A phenylalanine on a strand near the end of the target chain stands out at this site, with a whole row of binder side chains gathered against it. The target is a triacylglycerol lipase from Sordariaceae, and the binder is a helical miniprotein of 93 residues. Every structure and binding outcome here is a computational prediction, and none comes from an experiment.

Target sequence: MPVIVDLDAEAAPKPRILVVSLEYQECYDESVNRFLTPMTELATVQRVKKAATLTRLLTNESSEPYSAIVLTDAALTLPENLPLWEHVLSYLRRTGATAVLTGQVACFVIPDDLDDFFRVSGLPEWKAGMYQRNIVVMNEQADGIRDATHFDIGDKNGLKAAYSVKSLCLSGVKSEHRWYVPDATQEDPNLNIAARLTRSPEGRDPERVRQQAAVAYGPVGEKGRIGWVGDINTEDPSVKVILALCGLDPAKAHVEPLKPRGLRFDAAQGRFVEIED

Starting binder: MEEIKKRLAELEEKVNKGEKVDEDIIFELYELIEKAGAMAKDKQLIRKIRDFSSFLDFELSFLDEKILRNIIENMIAFLQFLLRELEIEEEKQ

The two are predicted to dock like this:
């Protein structure tokens, strides 16, 4: 007689993650799904697209708290939405949840609005920084990163020690809160087209560059946390960083390789549309 | 600025003649987009410029000849849109 083992009886409940997409645009779903798909394999995910629904979910006393709240766009950085962001901050302080800014935030955020967003969050030193492609390097001394690297049981499937990314970085982030730091000295001086297009003289100064944070993770009150993933393209290594900031094991994620998006810009409409085959 | 419009027309003509496209056209178009983009004051236009910059960086990472021509066509279309929007901003001053 075979012994039946109930694998569900051994597992802790899946964490609950709230994904906030208040400025939803269908054309960006491919990019957001790059982290959303593996996230739904590892967690119970609820996505909200309306401010009123977000408010109700944050005030619902009868459900288990979310362990992470992922902002996929810049909506909560708009000055008119800062009161709603303050409701999210209260939730983080009460529950110890982590807010993660990723997806389309870095593409769309206005630097002055981002500065105000962090000031309201209790991080007045955190400011919009450099916007360029760099090799970024893991700061193994950063708060919380040792726990995330313990998820990487097979080196190649976990967090990378270094990778190339185009980021909106933050300046003013303390060293213990910088998970990934750009390092201009590791870059090939014969840069590809993308790198040559974006590099300013300031962005070539190694001392200034290494004081930036491509990925940040810092406190909100005593229990809460806030994470910043500055990657504008949601590239493969950044998917694993997003999962780790949400408290998920990045080594368990299956990430599809990036492909060209098949888009053209329509000048009359002022937006991207799909290219027909 | 009329200088930017003139140069865009010259680049469009070069591309339309079926001449071989290369990275130099991309650098020229990027410079024009950057110059025009620096004039933008409307927050929504600035966000569209950043969105296009993200698209450009992503597509260039593949470095395929088909991708290069598509990128050039997109840059031309975006610059036409950007110049039109800048004229609208200027008229509202």
């Amino acid at each position: 007689m075979p012994v039946i083992v109930d694998l569900d009886a051994e597992a802790a409940p899946k964490p609950r993650i709230l994904v906030v997409s208040l400025e939803y645009q269908e054309c960006y779903d491919e990019s957001v799904n790059r982290f959303l798909t593996p996230m739904t394999e590892l967690a119970t995910v609820q996505r909200v697209k309306k401010a009123a629904t977000l408010t109700r979910l944050l005030t619902n006393e009868s459900s288990e708290p979310y362990s992470a709240i992922v902002l996929t766009d810049a909506a909560l950085t708009l000055p008119e939405n800062l009161p709603l962001w303050e409701h999210v901050l209260s939730y983080l302080r009460r529950t110890g949840a982590t807010a993660v800014l990723t997806g389309q935030v870095a593409c769309f955020v206005i630097p002055d609005d981002l500065d105000d967003f962090f000031r309201v969050s209790g991080l007045p030193e955190w400011k919009a920084g450099m916007y360029q492609r760099n090799i970024v390097v893991m700061n193994e001394q950063a708060d919380g990163i040792r726990d995330a690297t313990h998820f990487d049981i097979g080196d190649k499937n976990g967090l990378k020690a270094a990778y190339s990314v185009k980021s909106l970085c933050l300046s003013g982030v303390k060293s213990e809160h910088r998970w990934y730091v750009p390092d201009a000295t590791q870059e090939d001086p014969n840069l590809n087209i993308a790198a040559r297009l974006t590099r300013s003289p300031e962005g070539r100064d190694p001392e200034r560059v290494r004081q930036q944070a491509a990925v940040a993770y810092g406190p909100v009150g005593e229990k809460g946390r806030i994470g910043w993933v500055g990657d504008i393209n949601t590239e493969d290594p950044s998917v694993k960083v997003i999962l780790a900031l949400c408290g998920l094991d990045p080594a368990k994620a299956h990430v599809e390789p990036l492909k060209p998006r098949g888009l053209r810009f329509d000048a009359a409409q002022g937006r991207f549309v799909e290219i027909e085959d | 600025m009329e200088e930017i419009k003139k140069r865009l027309a010259e680049l469009e003509e070069k591309v339309n003649k079926g001449e071989k496209v290369d990275e130099d056209i991309i650098f020229e178009l990027y410079e024009l987009i950057e110059k025009a983009g620096a004039m933008a004051k409307d927050k929504q236009l600035i966000r569209k410029i950043r969105d296009f910059s993200s698209f450009l960086d992503f597509e260039l990472s593949f470095l395929d000849e088909k991708i290069l021509r598509n990128i050039i066509e997109n840059m031309i279309a975006f610059l036409q849109f950007l110049l039109r929007e800048l004229e609208i901003e200027e008229e509202k001053q």

That phenylalanine is the target's Phe265, met by binder helix 4. Helix 3 runs across target Phe108, Phe272, the charged Arg133 and Lys166, and the loop from Leu258 to Arg261. Helix 2 rests against target Ile193, Arg196 and Leu197. Each mutant is made from the current lead, initially the starting binder, and is compared with it.

## Positions 52 and 57

The takeaway for phenylalanine 52 to tyrosine with aspartate 57 to methionine is that predicted binding deteriorates. In the lead, Phe52 rests on target Phe272, while Asp57 makes a salt bridge to target Arg133 and a hydrogen bond to Asn233. The mutant cannot be placed reliably. Losing the charge pair is a plausible cause, but the added tyrosine hydroxyl could also matter.

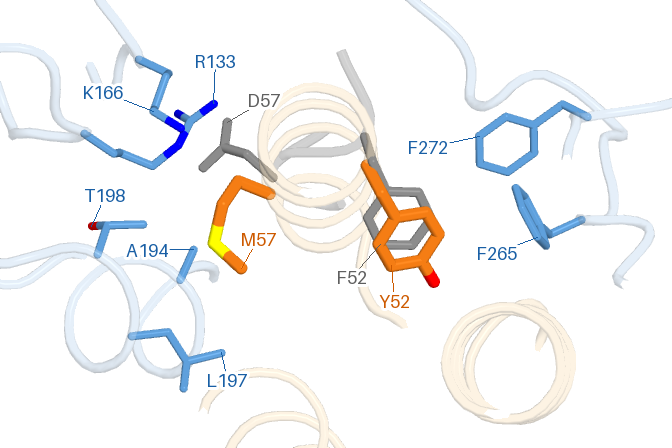
Phenylalanine 52 to tyrosine and aspartate 57 to methionine near target Phe272, Arg133 and Lys166, with old side chains gray, new ones orange and target residues blue. In every panel, a dashed line is a polar contact in that particular model; a bond that most other predictions lack is treated as absent in the text.

## Position 56

Changing leucine 56 to tyrosine is predicted to make the design bind worse. Leu56, on helix 3, only grazes target Leu197, and the mutant has no dependable bound arrangement. Perhaps the larger ring lacks room, though the contacts do not establish that.

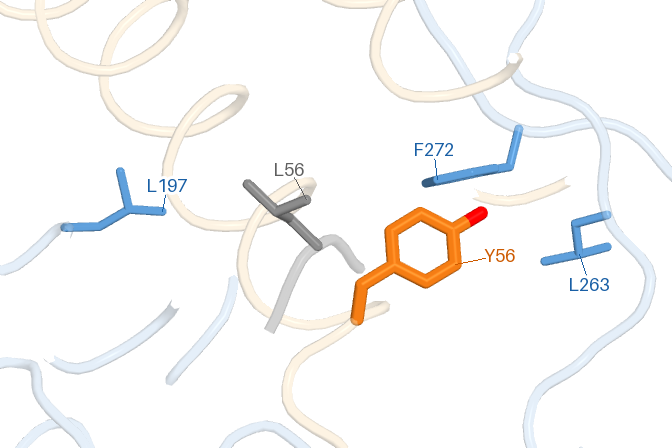
Leucine 56 to tyrosine, with target Leu197, Leu263 and Phe272.

## Position 59

With glutamate 59 to proline, computed affinity worsens. Glu59 lies against target Pro260 and hydrogen-bonds to the backbone of Arg261, whereas the mutant yields no trustworthy complex. Proline cannot supply that side-chain bond, and because it has no backbone amide hydrogen, it may also distort helix 3.

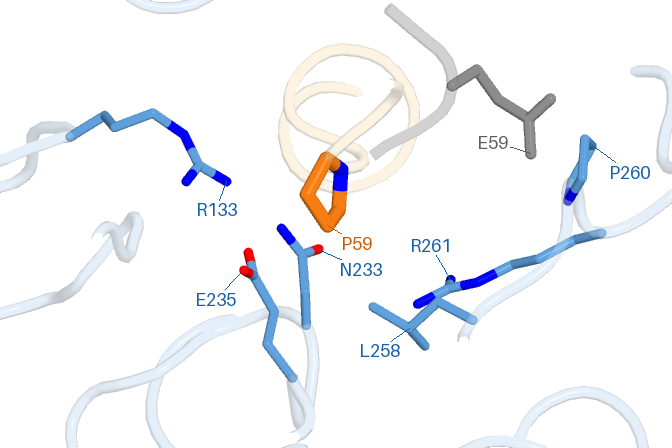
Glutamate 59 to proline, overlaid on the earlier design's pose, near target Pro260 and Arg261.

## Positions 47 and 67

Next come arginine 47 to tyrosine and isoleucine 67 to valine, which leave modelled binding about the same. Tyr47 gives up a salt bridge to the target's Glu23, but stays against target Phe108 and reaches Gln25. On helix 4, the shorter Val67 loses steady contact with target Pro260. Gains and losses may cancel, and neither substitution is kept.

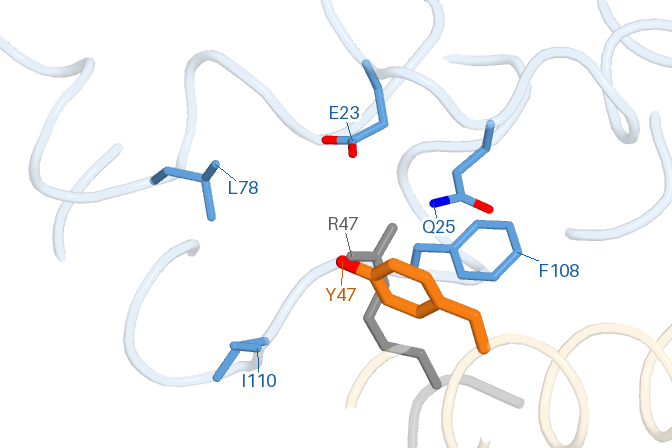
Arginine 47 to tyrosine, with target Glu23, Gln25 and Phe108.

## Position 81

Phenylalanine 81 to leucine underperforms the current lead in predicted binding. The Phe81 ring on helix 4 covers target Phe265, Ala267 and Gly270, and without it the binder's placement becomes uncertain. Since leucine is also hydrophobic, this patch probably needs the breadth of a flat aromatic ring.

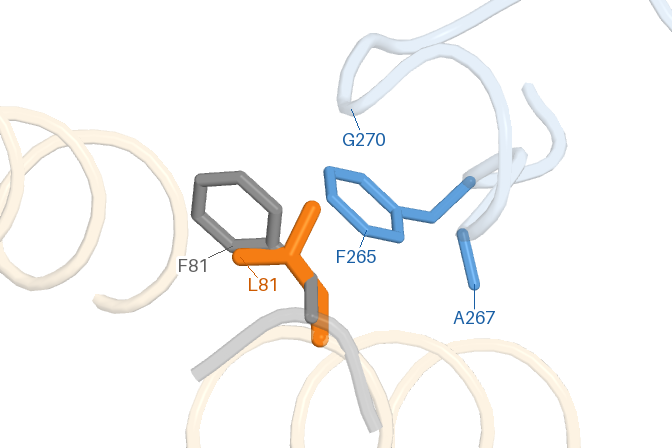
Phenylalanine 81 to leucine, with target Phe265, Ala267 and Gly270.

## Position 62

For phenylalanine 62 to leucine, predicted binding holds roughly steady. Phe62 spans target Leu258, Lys259 and Pro260, while Leu62 reaches only the proline. The exchange that is costly at position 81 is tolerated here, suggesting that the ring's extra reach adds little on this loop. The lead keeps phenylalanine.

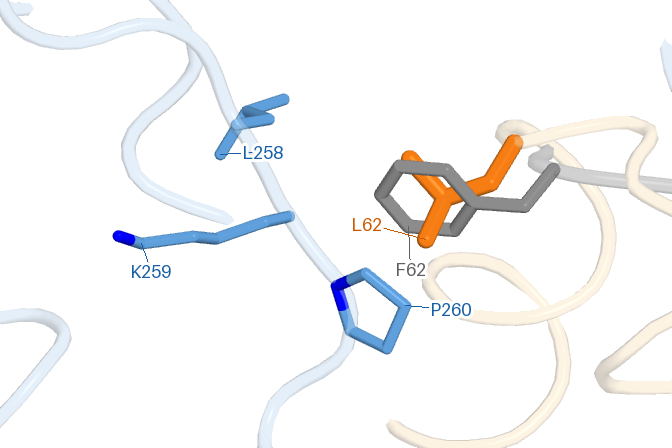
Phenylalanine 62 to leucine beside target Leu258, Lys259 and Pro260.

## Position 30

Tyrosine 30 to methionine is expected to make little difference to binding. This helix 2 side chain moves from target Leu197 to Ala194. Elsewhere, binder Phe27 meets target Ile193, and binder Arg50 bonds to the backbone of target Val109. One nonpolar contact seems to stand in for another, and the lead is unchanged.

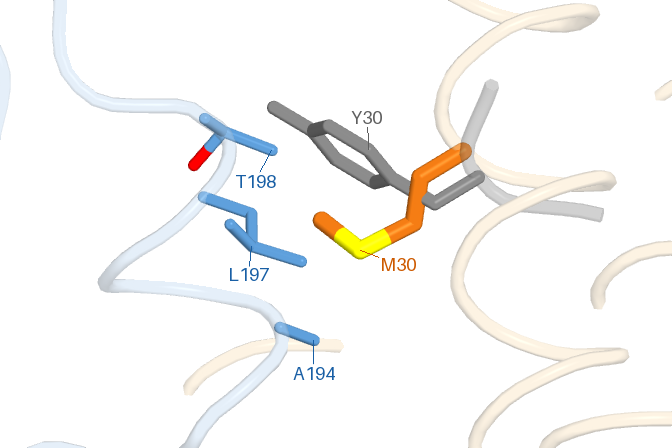
Tyrosine 30 to methionine, with target Ala194, Leu197 and Thr198.

## Position 78

After phenylalanine 78 to valine, computed affinity is about maintained. Both side chains touch target Phe265, so a small branched group apparently suffices at this spot on helix 4. The substitution is not carried forward.

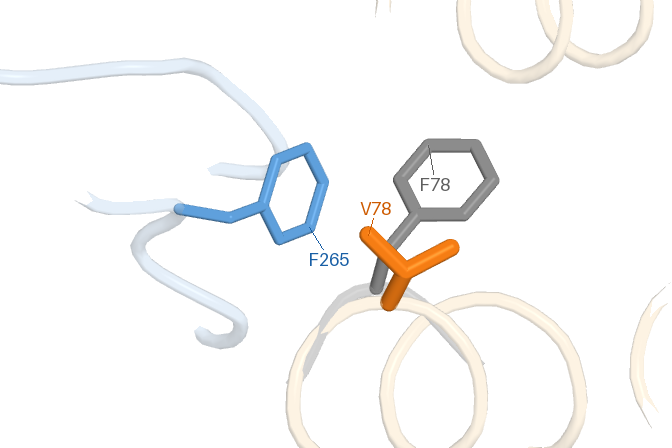
Phenylalanine 78 to valine beside target Phe265.

## Position 59 revisited

Here glutamate 59 to glutamine enhances predicted binding, and the mutant becomes the current lead. Gln59 preserves the contact with target Pro260 and the hydrogen bond to the Arg261 backbone, and now also lies against Arg261. Binder Tyr30 gains target Thr198. An amide has nearly the shape of a carboxylate but can both donate and accept hydrogen bonds, which may suit an exposed backbone better.

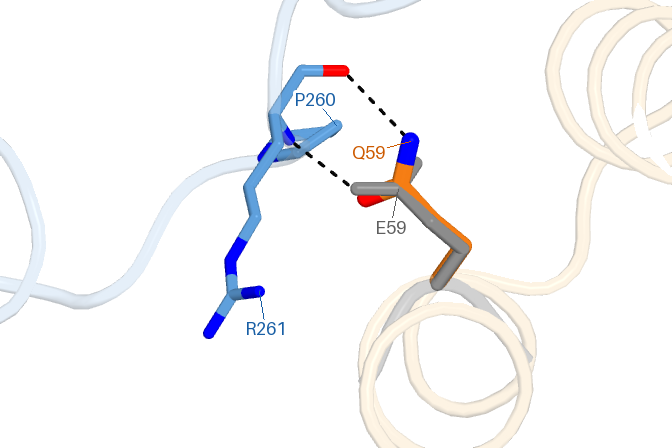
Glutamate 59 to glutamine, with target Pro260 and Arg261.

## Positions 30, 54 and 58

Together, tyrosine 30 to histidine, serine 54 to alanine and phenylalanine 58 to asparagine outperform the lead in modelled binding, and all are kept. His30 holds target Leu197 but releases Thr198. Ala54 forfeits the serine's hydrogen bonds to target Ile232 and Asn233. Asn58 trades broad packing over target Asn233 and the Leu258 to Arg261 loop for hydrogen bonds to the backbone of Lys259 and Arg261, while still touching Arg261.

Farther away, binder Glu23 and Phe27 engage target Arg196, Arg50 replaces Arg47 in bonding to target Phe108, and binder Lys43 loses target Ile110 and Asp113. Satisfying the loop's backbone is an attractive explanation, but no single substitution can take the credit.

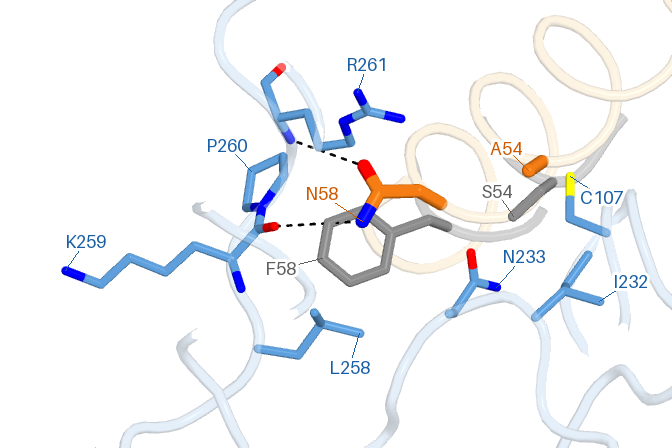
Phenylalanine 58 to asparagine and serine 54 to alanine, with target Ile232, Asn233, Lys259 and Arg261.

## Positions 58 and 75

The takeaway for asparagine 58 to phenylalanine with methionine 75 to glutamine is weaker predicted binding. Phe58 recovers its earlier packing at the expense of the hydrogen bonds to the target loop, and binder Arg50 loses its bond to target Phe108. This fits a preference for asparagine at 58. Position 75 has no lasting target contact in either form, but it could still affect the binder's fold.

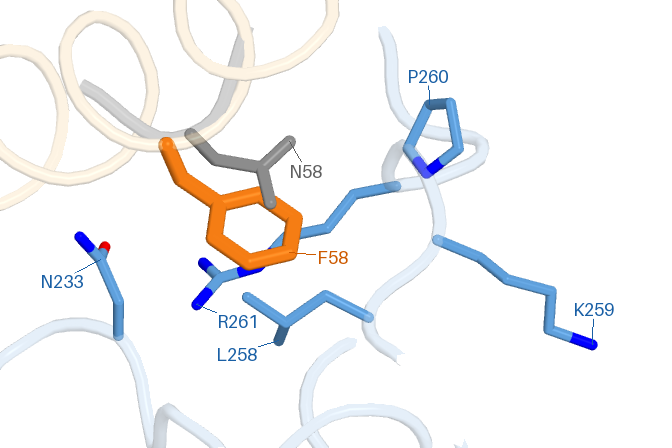
Asparagine 58 to phenylalanine, with target Asn233 and Leu258 through Arg261.

## Positions 30, 55 and 77

Histidine 30 to phenylalanine, phenylalanine 55 to leucine and alanine 77 to tyrosine are predicted to make the design bind far worse. Phe30 adds target Ala194 and Thr198 to Leu197, Leu55 retains target Leu263 and Phe272 and adds Arg261, and Tyr77 stays on target Phe265. These contacts do not explain the drop. The missing ring at 55 or crowding at 77 could contribute, but neither is tested alone.

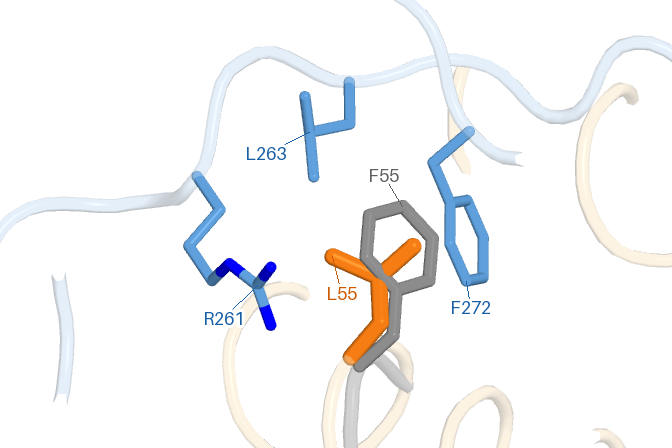
Phenylalanine 55 to leucine, with target Arg261, Leu263 and Phe272.

## Positions 26 and 61

With isoleucine 26 to methionine and serine 61 to lysine, computed affinity improves, and both enter the lead. Position 26 touches target Ile193 before and after. Ser61 hardly reaches the target, whereas Lys61 extends to target Leu258 and forms a salt bridge with Glu235, despite approaching the like charge of Arg133.

Binder Lys43 and Ala54 also settle against target Ile110 and Ile232, respectively, while binder Asn58 loses its bond to target Arg261. The new charge pair is a likely contributor, though its effect cannot be separated from the methionine's.

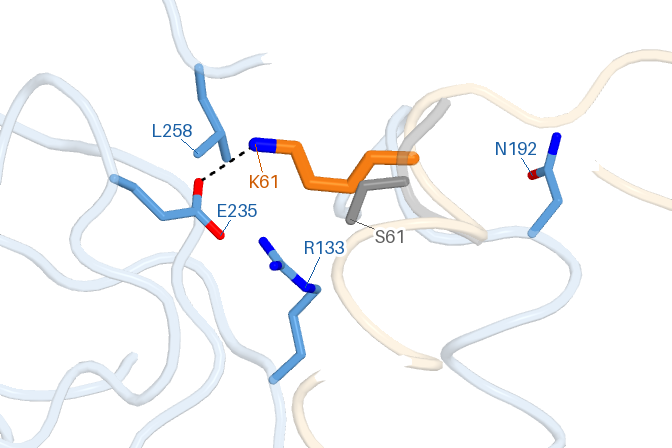
Serine 61 to lysine, with target Arg133, Glu235 and Leu258.

## Position 51

Aspartate 51 to glutamate leaves modelled binding essentially unaffected. Either acid hydrogen-bonds to target Tyr28 and sits among Tyr28, Phe108 and Phe272, although binder Arg50 slips off target Cys107 in the mutant. The extra methylene appears to fit without benefit, so aspartate stays.

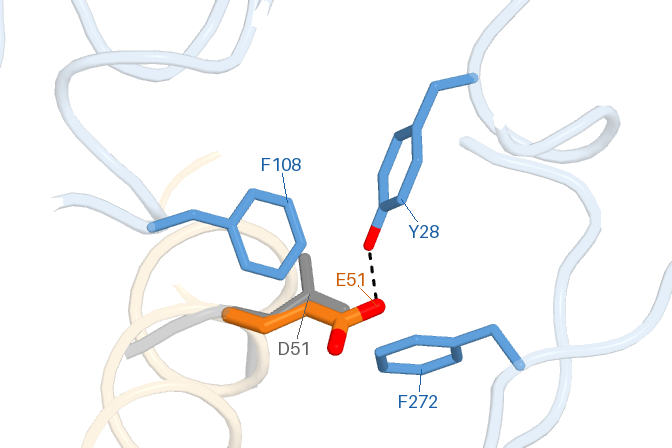
Aspartate 51 to glutamate among target Tyr28, Phe108 and Phe272.

## Position 46

Isoleucine 46 to glutamate outperforms the current lead in predicted binding and is retained. Ile46 only brushes target Ile110, and Glu46 has no persistent target partner, so direct contacts offer no explanation. The effect may be indirect: binder Arg50 gains a hydrogen bond to the backbone of target Cys107, and binder Asn58 meets target Pro260 and regains its bond to Arg261. Meanwhile, binder Gln59 loses its packing against that loop.

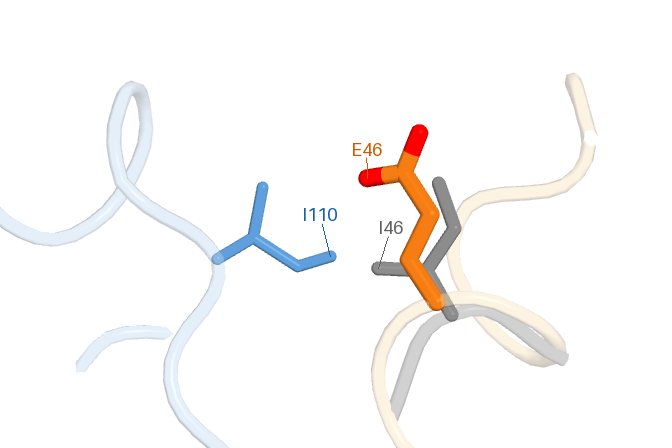
Isoleucine 46 to glutamate near target Ile110.

## Positions 27 and 59

For phenylalanine 27 to alanine with glutamine 59 to phenylalanine, predicted binding deteriorates sharply. Ala27 abandons the ring's packing against target Ile193 and Ala194 and merely skims Leu197. Phe59 touches target Arg261 but cannot hydrogen-bond to its backbone. A hydrophobic contact and a polar anchor disappear together, and either loss could be responsible.

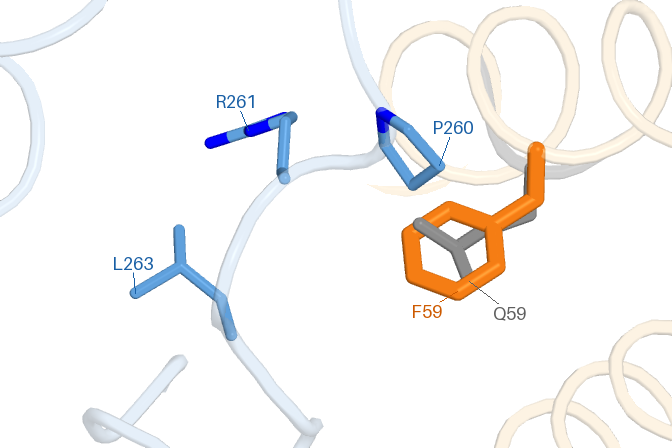
Glutamine 59 to phenylalanine, with target Pro260, Arg261 and Leu263.

## Position 55

Phenylalanine 55 to tyrosine is predicted to make the design bind better, and it joins the lead. Tyr55 stays against target Phe272 and leaves Leu263, with no hydrogen bond seen from its hydroxyl to the target. On helix 2, His30 gains packing and a backbone hydrogen bond with target Ile193, and Ile33 meets target Leu197. Losses include Arg47's salt bridge to target Glu23 and Asp57's bond to target Asn233. The local contacts do not account for the gain, which may reflect a shift in how the binder sits.

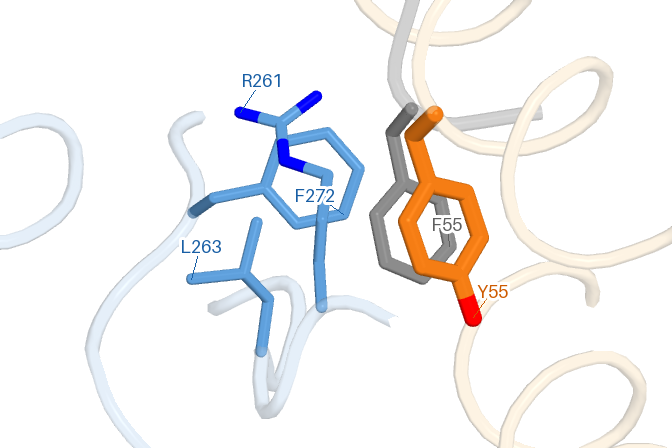
Phenylalanine 55 to tyrosine, with target Arg261, Leu263 and Phe272.

## The resulting design

This last mutant is the best overall, with far better predicted binding than the start and a confidently modelled interface. It carries Met26, His30, Glu46, Ala54, Tyr55, Asn58, Gln59 and Lys61.

Final binder: MEEIKKRLAELEEKVNKGEKVDEDIMFELHELIEKAGAMAKDKQLERKIRDFSAYLDNQLKFLDEKILRNIIENMIAFLQFLLRELEIEEEKQ

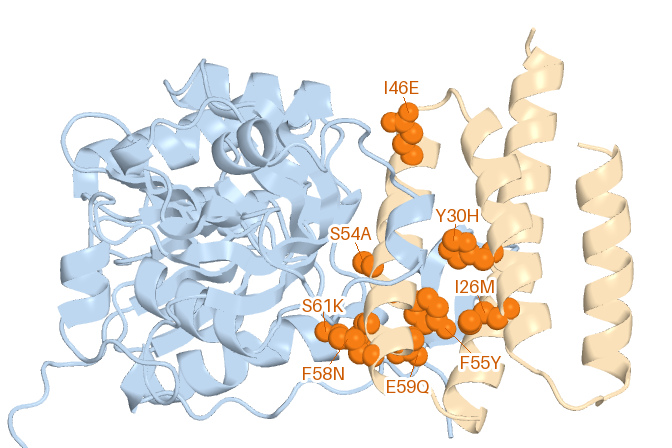
The final complex, with the target pale blue, the binder pale orange and side chains that differ from the start as orange spheres.

## What the target wants

The predictions favor aromatic side chains against the target's strand phenylalanines: binder Phe81 on target Phe265, and binder Tyr55 and Phe52 on target Phe272. Along the target loop from Lys259 to Arg261, they favor amides that bond to the backbone, namely glutamine at 59 and, on less direct evidence, asparagine at 58.

The favored design also pairs charges, with binder Asp57 facing target Arg133 and binder Lys61 facing target Glu235. Either acid at 51 serves target Tyr28, helix 2 supplies packing against target Ile193 and Leu197, and glutamate is preferred to isoleucine at the peripheral position 46. Smaller hydrophobic residues are tolerated at 62 and 78.

The predictions argue against tyrosine at 56, proline at 59 and leucine at 81. They also disfavor Tyr52 with Met57, Phe58 with Gln75, and especially Ala27 with Phe59 or the set of Phe30, Leu55 and Tyr77, although the blame within each of these binder combinations remains unresolved.